Researcher: The target is a DUF1653 domain-containing protein, possibly just one domain of it, and the binder is a nanobody.

Target sequence: MNKIPNGIYEHYKGKQYEVLGIVHHSETVEPLVLYKALYEIPQFGKDSLWVRPLKIFTENVMVNGKETPRFKFVRKK

Starting nanobody: QVKLEESGGGLVQAGGSLRLSCAASGSTDSIGLMGWFRQAPGKEREFVADIIIRDDRTYYADSVKGRFTIYRDNYKNTVYLQMNSLKPEDTAVYYCNALDSDPLEAYWGQGTQVTVSS

Predicted structure:
């Protein structure tokens, strides 16, 4: 099961996002994290909605030689 | 971090042309979109044009379609705005903008003044 809790997540660069759920690409069945930007993105306005593959959203990345979660769960909303 | 440096602004007569440049530097590997906004005195900053880095799709505000062209240089992380048939209402400070995809974060340049005289 590819599940993560809904709520506030923090990207390793410090920005926070609200995860709203897991959706699936209708052609490939790939699981995607649906998340909301909590600040304005100029071309897309406030509260814009974005997707990122679940695998990429939940993987670790190397930051200054240290394995770090790309997104860390902070709290439920 | 991403730094954006605009250039190419100036004074031009109506009907003339200018080319703006925006060079991106720093952590640019995940920038997915670059573009231009402008702000005239007493008005809100408004969208002008943008380009999607992965596939060069372009989008324009209605007020500039057919007169302005956005394009980029793949090797220099530089985006250009060719502005033709300039009108006095194009007078504004033009701001380069970039959107990082990881995380979703917008960056702005300092702005370059474009003044179109009649």
């Amino acid at each position: 099961m590819n599940k993560i809790p809904n709520g506030i997540y923090e990207h390793y660069k410090g920005k926070q996002y609200e995860v709203l759920g897991i959706v699936h690409h209708s052609e490939t069945v790939e699981p995607l994290v649906l998340y909301k930007a909590l600040y304005e993105i100029p071309q897309f306005g406030k509260d814009s909605l974005w997707v990122r593959p679940l695998k990429i959203f939940t993987e670790n990345v190397m930051v200054n030689g240290k394995e770090t979660p790309r997104f860390k769960f902070v709290r439920k909303k | 971090q991403v730094k954006l440096e605009e250039s190419g602004g100036g004074l031009v007569q109506a009907g003339g042309s200018l080319r703006l440049s925006c060079a991106a530097s720093g952590s640019t590997d995940s920038i997915g979109l670059m573009g231009w906004f402008r702000q005239a005195p007493g008005k809100e900053r408004e969208f002008v044009a943008d380009i999607i880095i992965r596939d060069d799709r372009t989008y324009y505000a209605d007020s500039v379609k057919g007169r302005f062209t956005i394009y980029r240089d793949n090797y220099k992380n530089t985006v250009y705005l060719q502005m033709n048939s300039l009108k006095p209402e194009d007078t504004a400070v033009y701001y380069c903008n970039a959107l990082d995809s990881d995380p979703l974060e917008a960056y702005w340049g300092q702005g370059t003044q474009v003044t179109v005289s009649s």

What is the site like?

Modeller: The target's strands contribute H11, K15, Y17, Y35, W50 and R52, and its loops add Y12, K13, Y39, I41, P42, Q43, F44 and R70. The nanobody meets it with CDR3 and a few framework residues. Numbering is sequential along each chain, with no antibody scheme. All structures and outcomes here are computed predictions, not measurements.

Researcher: Take D102P/P103V in the nanobody's CDR3. D102 forms salt bridges with target R52 and R70 and hydrogen bonds with H11 and K13, while P103 rests against H11, K13, K15 and Y17.

Modeller: This variant ranks far worse than the start, and its placement on the target is uncertain. Losing the acid and shifting the rigid proline could both contribute.

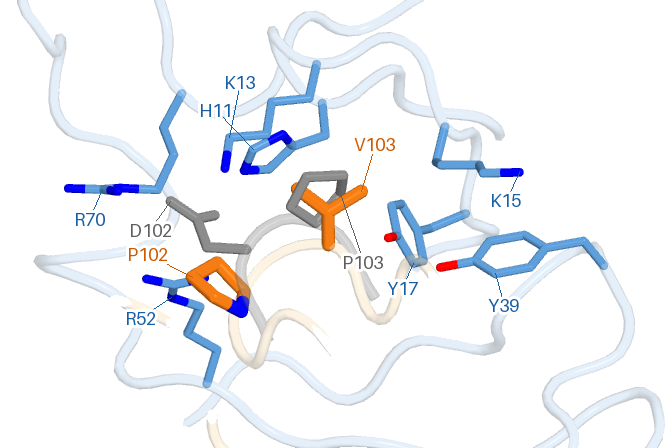
D102P/P103V near target H11, K13, R52 and R70, with old side chains gray, new ones orange and target residues blue. These views use one predicted model apiece and draw its polar contacts as dashes; a bond that most other predictions lack is treated as absent in the text.

Researcher: What about L33G in CDR1? The leucine only grazes target Q43.

Modeller: Predicted binding is reduced. Glycine makes no lasting contact, and binder F47, L99 and P103 lose packing against target Q43, I41 and Y17, respectively. The leucine may support its neighbours.

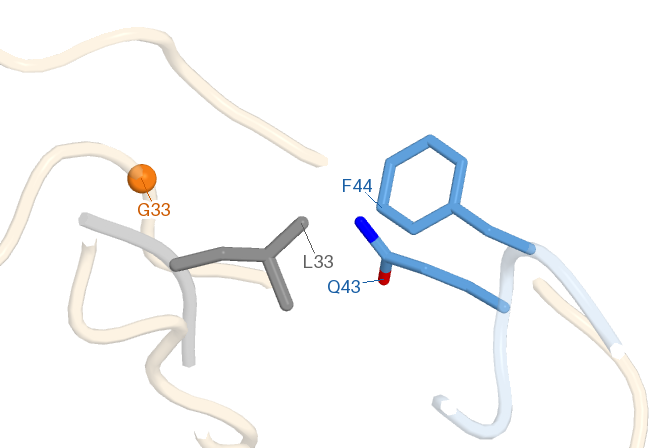
L33G beside target Q43 and F44.

Researcher: And L104Q? This CDR3 leucine lies against target Y17, Y35 and W50, its backbone hydrogen-bonded to Y17 and Y39.

Modeller: It ranks worse. Glutamine keeps the backbone bonds, hydrogen-bonds to target Y35 and touches I41 and W50, but no longer packs on Y17. Binder F47 also leaves target Q43. This aromatic pocket probably prefers leucine's nonpolar shape.

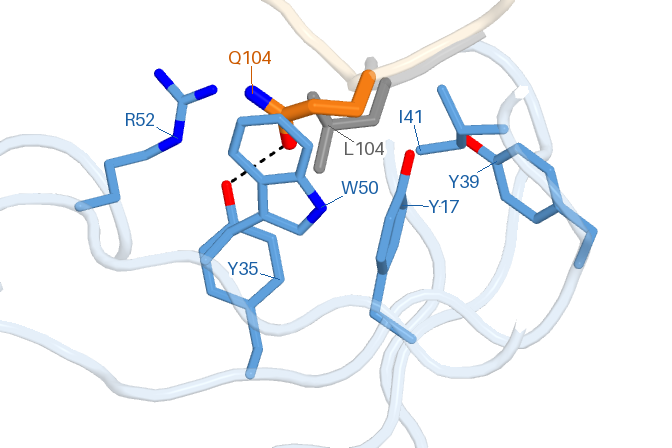
L104Q among target Y17, Y35, I41 and W50.

Researcher: S101E/L104I changes that leucine along with S101, whose backbone hydrogen-bonds to target R52.

Modeller: The predicted effect is negative. Both positions keep their backbone bonds, but isoleucine packs on target Y35, I41 and W50 without Y17. Binder F37 and F47 lose target Q43, and L99 loses I41. Branching nearer the backbone may fit poorly, though the glutamate could also be responsible.

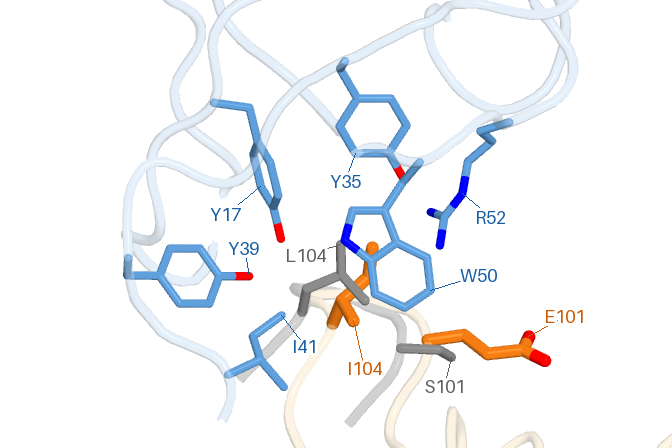
S101E/L104I with target Y17, Y35, W50 and R52.

Researcher: How does D50L/D102H fare? D50 in CDR2 brushes target Q43, and D102 pairs with the two target arginines.

Modeller: It ranks worse, with no reliable docking arrangement. Histidine lacks the negative charge those arginines presumably favor, but its effect cannot be separated from that of D50L.

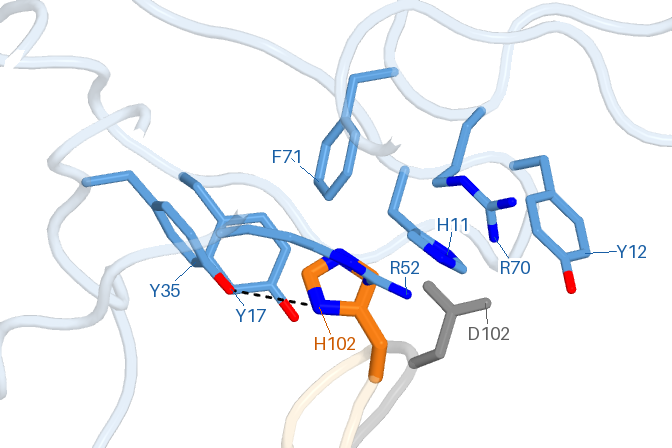
D102H near target H11, R52 and R70.

Researcher: Consider P103N, replacing the proline that sits against target H11, K13, K15 and Y17.

Modeller: Predicted binding is improved, making this the current lead. Asparagine packs on target H11 and K13, and its backbone hydrogen-bonds to Y17 and Y39. Binder L33 reaches target F44. Binder D102 gains bonds to target H11 and Y12, though its bond to K13 goes, as does L104's to Y17. Replacing proline frees a backbone NH and relaxes the loop, which may allow a better fit.

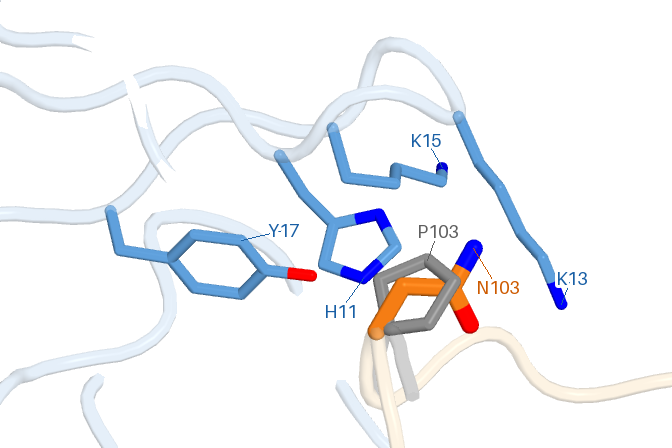
P103N with target H11, K13, K15 and Y17.

Researcher: What does E105Q do? This CDR3 glutamate leans on target K15.

Modeller: Predicted binding is essentially unchanged, so the current lead keeps E105. Glutamine hydrogen-bonds to target K15, and binder S30 and D102 engage target K13, while L104 loses Y35. Gains and losses may cancel.

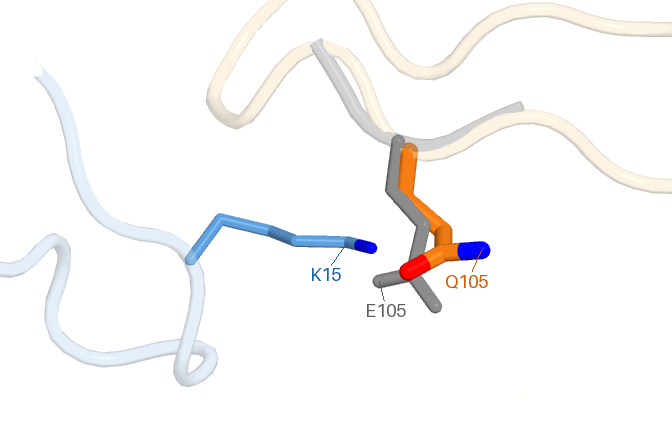
E105Q beside target K15.

Researcher: Then R57S/N103D. R57 in CDR2 has no persistent target contact, while N103 touches target H11 and K13 and bonds through its backbone to Y17 and Y39.

Modeller: The pair ranks better and becomes the current lead. S57 makes no steady contact either, and D103 keeps the asparagine's partners. Binder E105 gains a salt bridge with target K15 and L33 packs on Q43, while L104 loses Y35. Both mutations make the binder more negative, which may suit this basic site, but neither can be credited alone.

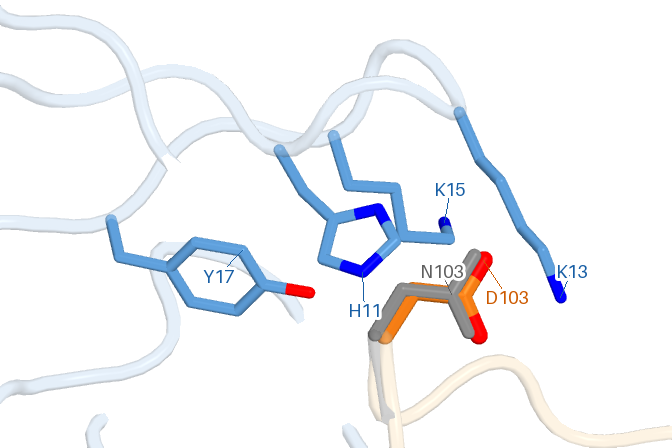
N103D with target H11, K13, K15 and Y17.

Researcher: And A106L, where a CDR3 alanine touches target P42?

Modeller: The predicted effect is negative. Leucine touches the same proline and gains no partner. The contacts don't explain the drop.

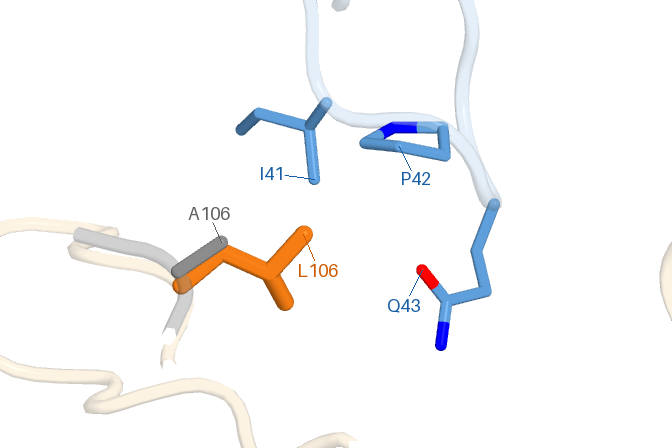
A106L near target I41, P42 and Q43.

Researcher: Take L33P/L104E. Binder L33 now rests on target Q43 and F44, and L104 on Y17, I41 and W50, with a backbone bond to Y39.

Modeller: Predicted binding is greatly reduced. Proline hardly reaches target Q43. Glutamate hydrogen-bonds to target Y17 and Y35 and pairs with R52, but loses the backbone bond. Burying a charge may be costly, and so may the lost CDR1 packing.

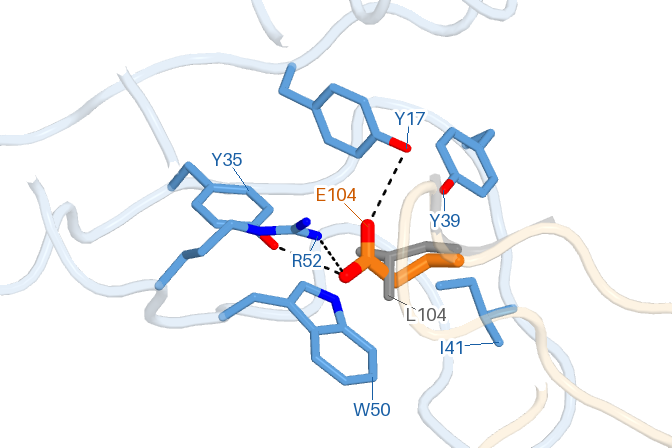
L104E among target Y17, Y35, W50 and R52.

Researcher: What about D102E? The aspartate hydrogen-bonds to target H11, Y12 and R52 and forms salt bridges with R52 and R70.

Modeller: The predicted effect is positive, and E102 joins the current lead. It keeps the salt bridges and the bonds to target H11 and R52, and packs against Y12 instead of hydrogen-bonding to it. The extra methylene may let the acid reach the arginines more comfortably.

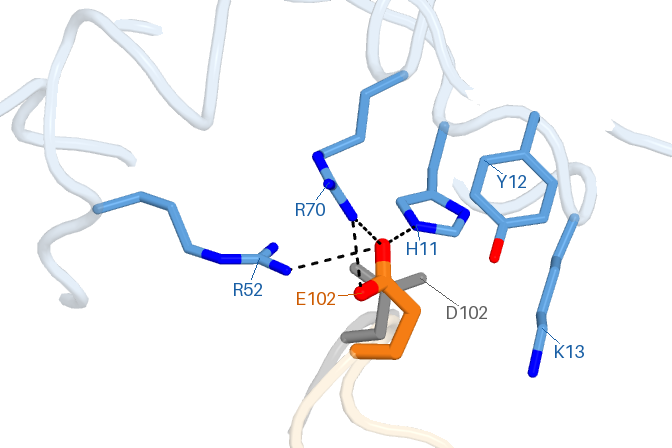
D102E with target H11, Y12, R52 and R70.

Researcher: How about L99K? This CDR3 leucine nestles against target I41, F44 and W50.

Modeller: It ranks far worse. Lysine still touches target F44 and W50 but not I41. Binder L33 and N97 lose target Q43, and L104 loses its bond to Y39. A charge on this hydrophobic patch probably unsettles the surrounding interface.

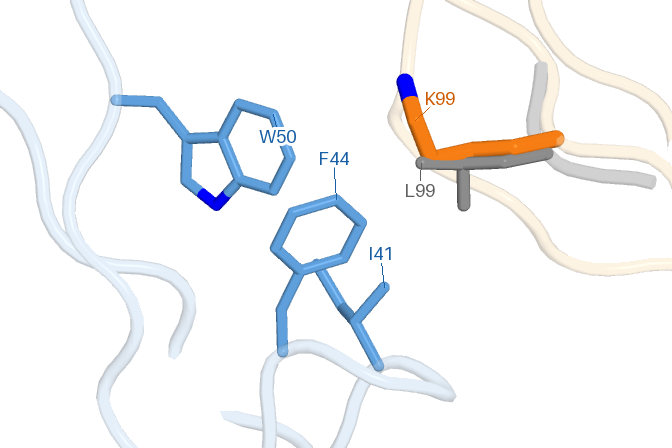
L99K against target I41, F44 and W50.

Researcher: Consider D103E/L104K. Binder D103 touches target H11 and K13, L104 touches Y17, I41 and W50, and both backbones bond to Y39.

Modeller: The predicted effect is strongly negative. E103 adds hydrogen bonds to the backbone of target G14 and K15. K104, however, loses the Y17 packing and Y39 bond and sits near the positive R52. Repulsion is a plausible cause, though neither mutation is isolated.

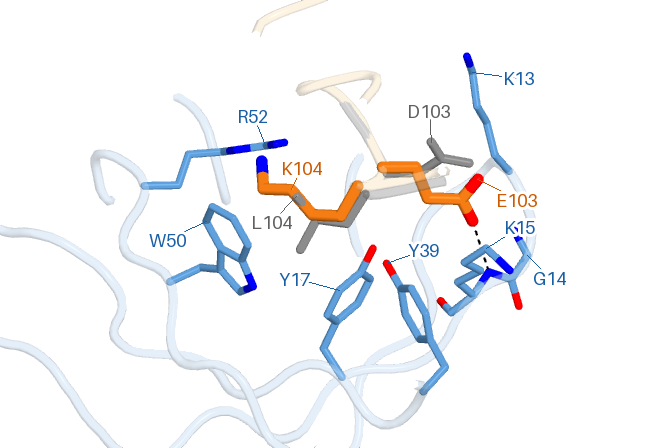
D103E/L104K with target G14, K15, Y17 and R52.

Researcher: And E102D/D103S? Binder E102 holds the target arginines and packs on H11 and Y12, while D103 lies against H11 and K13.

Modeller: It ranks far worse. D102 keeps the salt bridges and S103 the backbone bonds, but neither packs on target H11, and binder E105 loses its salt bridge with K15. Returning to aspartate undoes an earlier gain, and removing the neighbouring charge probably adds to the cost.

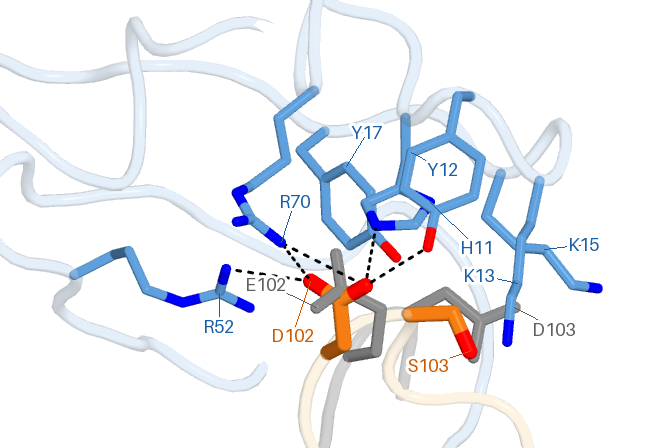
E102D/D103S near target H11, K13, R52 and R70.

Researcher: What happens with L33Q/E105Y? Binder L33 contacts target Q43 and F44, and E105 forms a salt bridge with K15.

Modeller: Predicted binding is sharply reduced. Glutamine only skims the leucine's partners, and tyrosine touches target K15 without pairing charges. Binder N97 loses its bond to target Q43, and L99 loses I41. Since E105Q was neutral in an earlier lead, lost charge may not be the whole explanation.

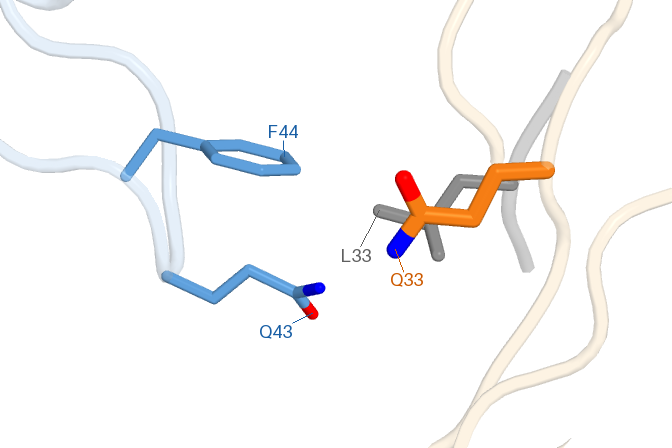
L33Q beside target Q43 and F44.

Researcher: What about L104E alone, replacing the leucine against target Y17, I41 and W50?

Modeller: It ranks far worse, even with binder L33 intact. Glutamate again bonds to target Y17 and Y35 and pairs with R52, while the backbone bond to Y39 disappears. Those polar contacts apparently cannot repay the cost of stripping water from a charge in this pocket.

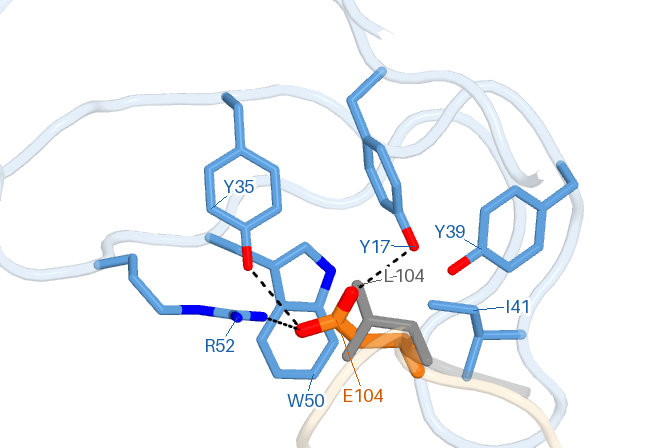
L104E with target Y17, Y35, Y39 and R52.

Researcher: Take L33F/E105I, again changing the leucine on target Q43 and F44 and the glutamate paired with K15.

Modeller: The predicted effect is heavily negative. Phenylalanine keeps both partners, and isoleucine touches target K15 and Y39, with no salt bridge. Once more, binder N97 loses target Q43 and L99 loses I41. Either the bulkier ring or the nonpolar residue at 105 could be shifting CDR3.

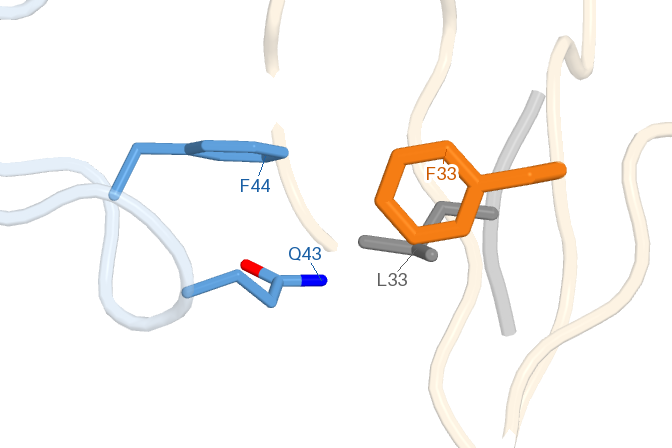
L33F beside target Q43 and F44.

Researcher: And E102R? The glutamate engages target H11, Y12, R52 and R70.

Modeller: Predicted binding is greatly reduced. Arginine keeps only a backbone bond to target R52. Binder D103 takes over from D100 in pairing with target K13, while L104 loses Y17 and E105 its packing on K15. The target's arginines most likely repel the reversed charge.

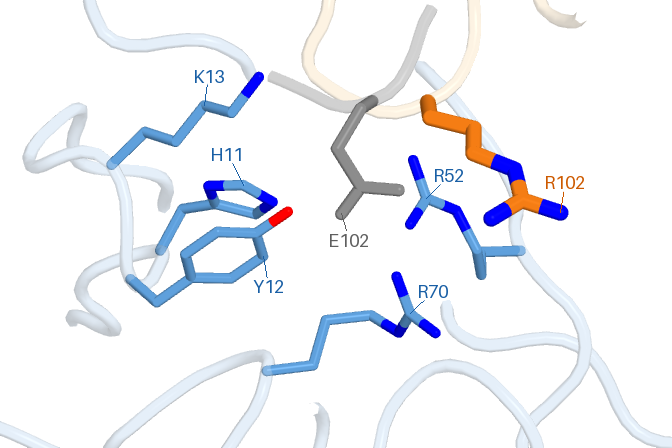
E102R near target H11, Y12, R52 and R70.

Researcher: Which design comes out best overall?

Modeller: The one carrying R57S/D102E/P103D. It ranks far better than the start, and its interface is predicted with confidence.

Final nanobody: QVKLEESGGGLVQAGGSLRLSCAASGSTDSIGLMGWFRQAPGKEREFVADIIIRDDSTYYADSVKGRFTIYRDNYKNTVYLQMNSLKPEDTAVYYCNALDSEDLEAYWGQGTQVTVSS

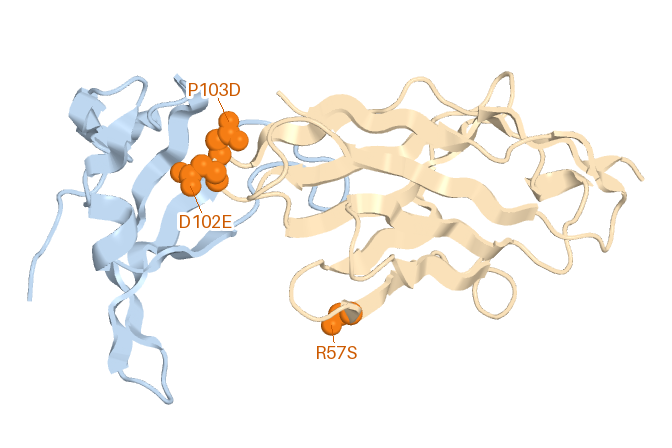
The whole final complex, with the target pale blue, the binder pale orange and the side chains that differ from the start as orange spheres.

Researcher: What does this target want from a binder?

Modeller: The predictions favor a CDR3 with acids facing the basic residues and leucines facing the aromatic ones. Binder 102 does best as glutamate, pairing with target R52 and R70. At 103, asparagine beats proline, with backbone bonds to target Y17 and Y39, and aspartate appears in the best design, although it arrives together with S57. Binder D100 and E105 pair with target K13 and K15, though glutamine at 105 is tolerated in an earlier lead.

Leucine is favored at binder 99 and 104, covering target Y17, I41, F44 and W50, and at 33, beside Q43 and F44. Around target P42 and Q43, binder F37, F47, A106 and W108 supply packing, and D50 and N97 hydrogen-bond to Q43.

The predictions argue against a positive charge at binder 102, lysine at 99, polar or charged side chains at 104 even when they add hydrogen bonds, glycine at 33, and enlarging A106 to leucine.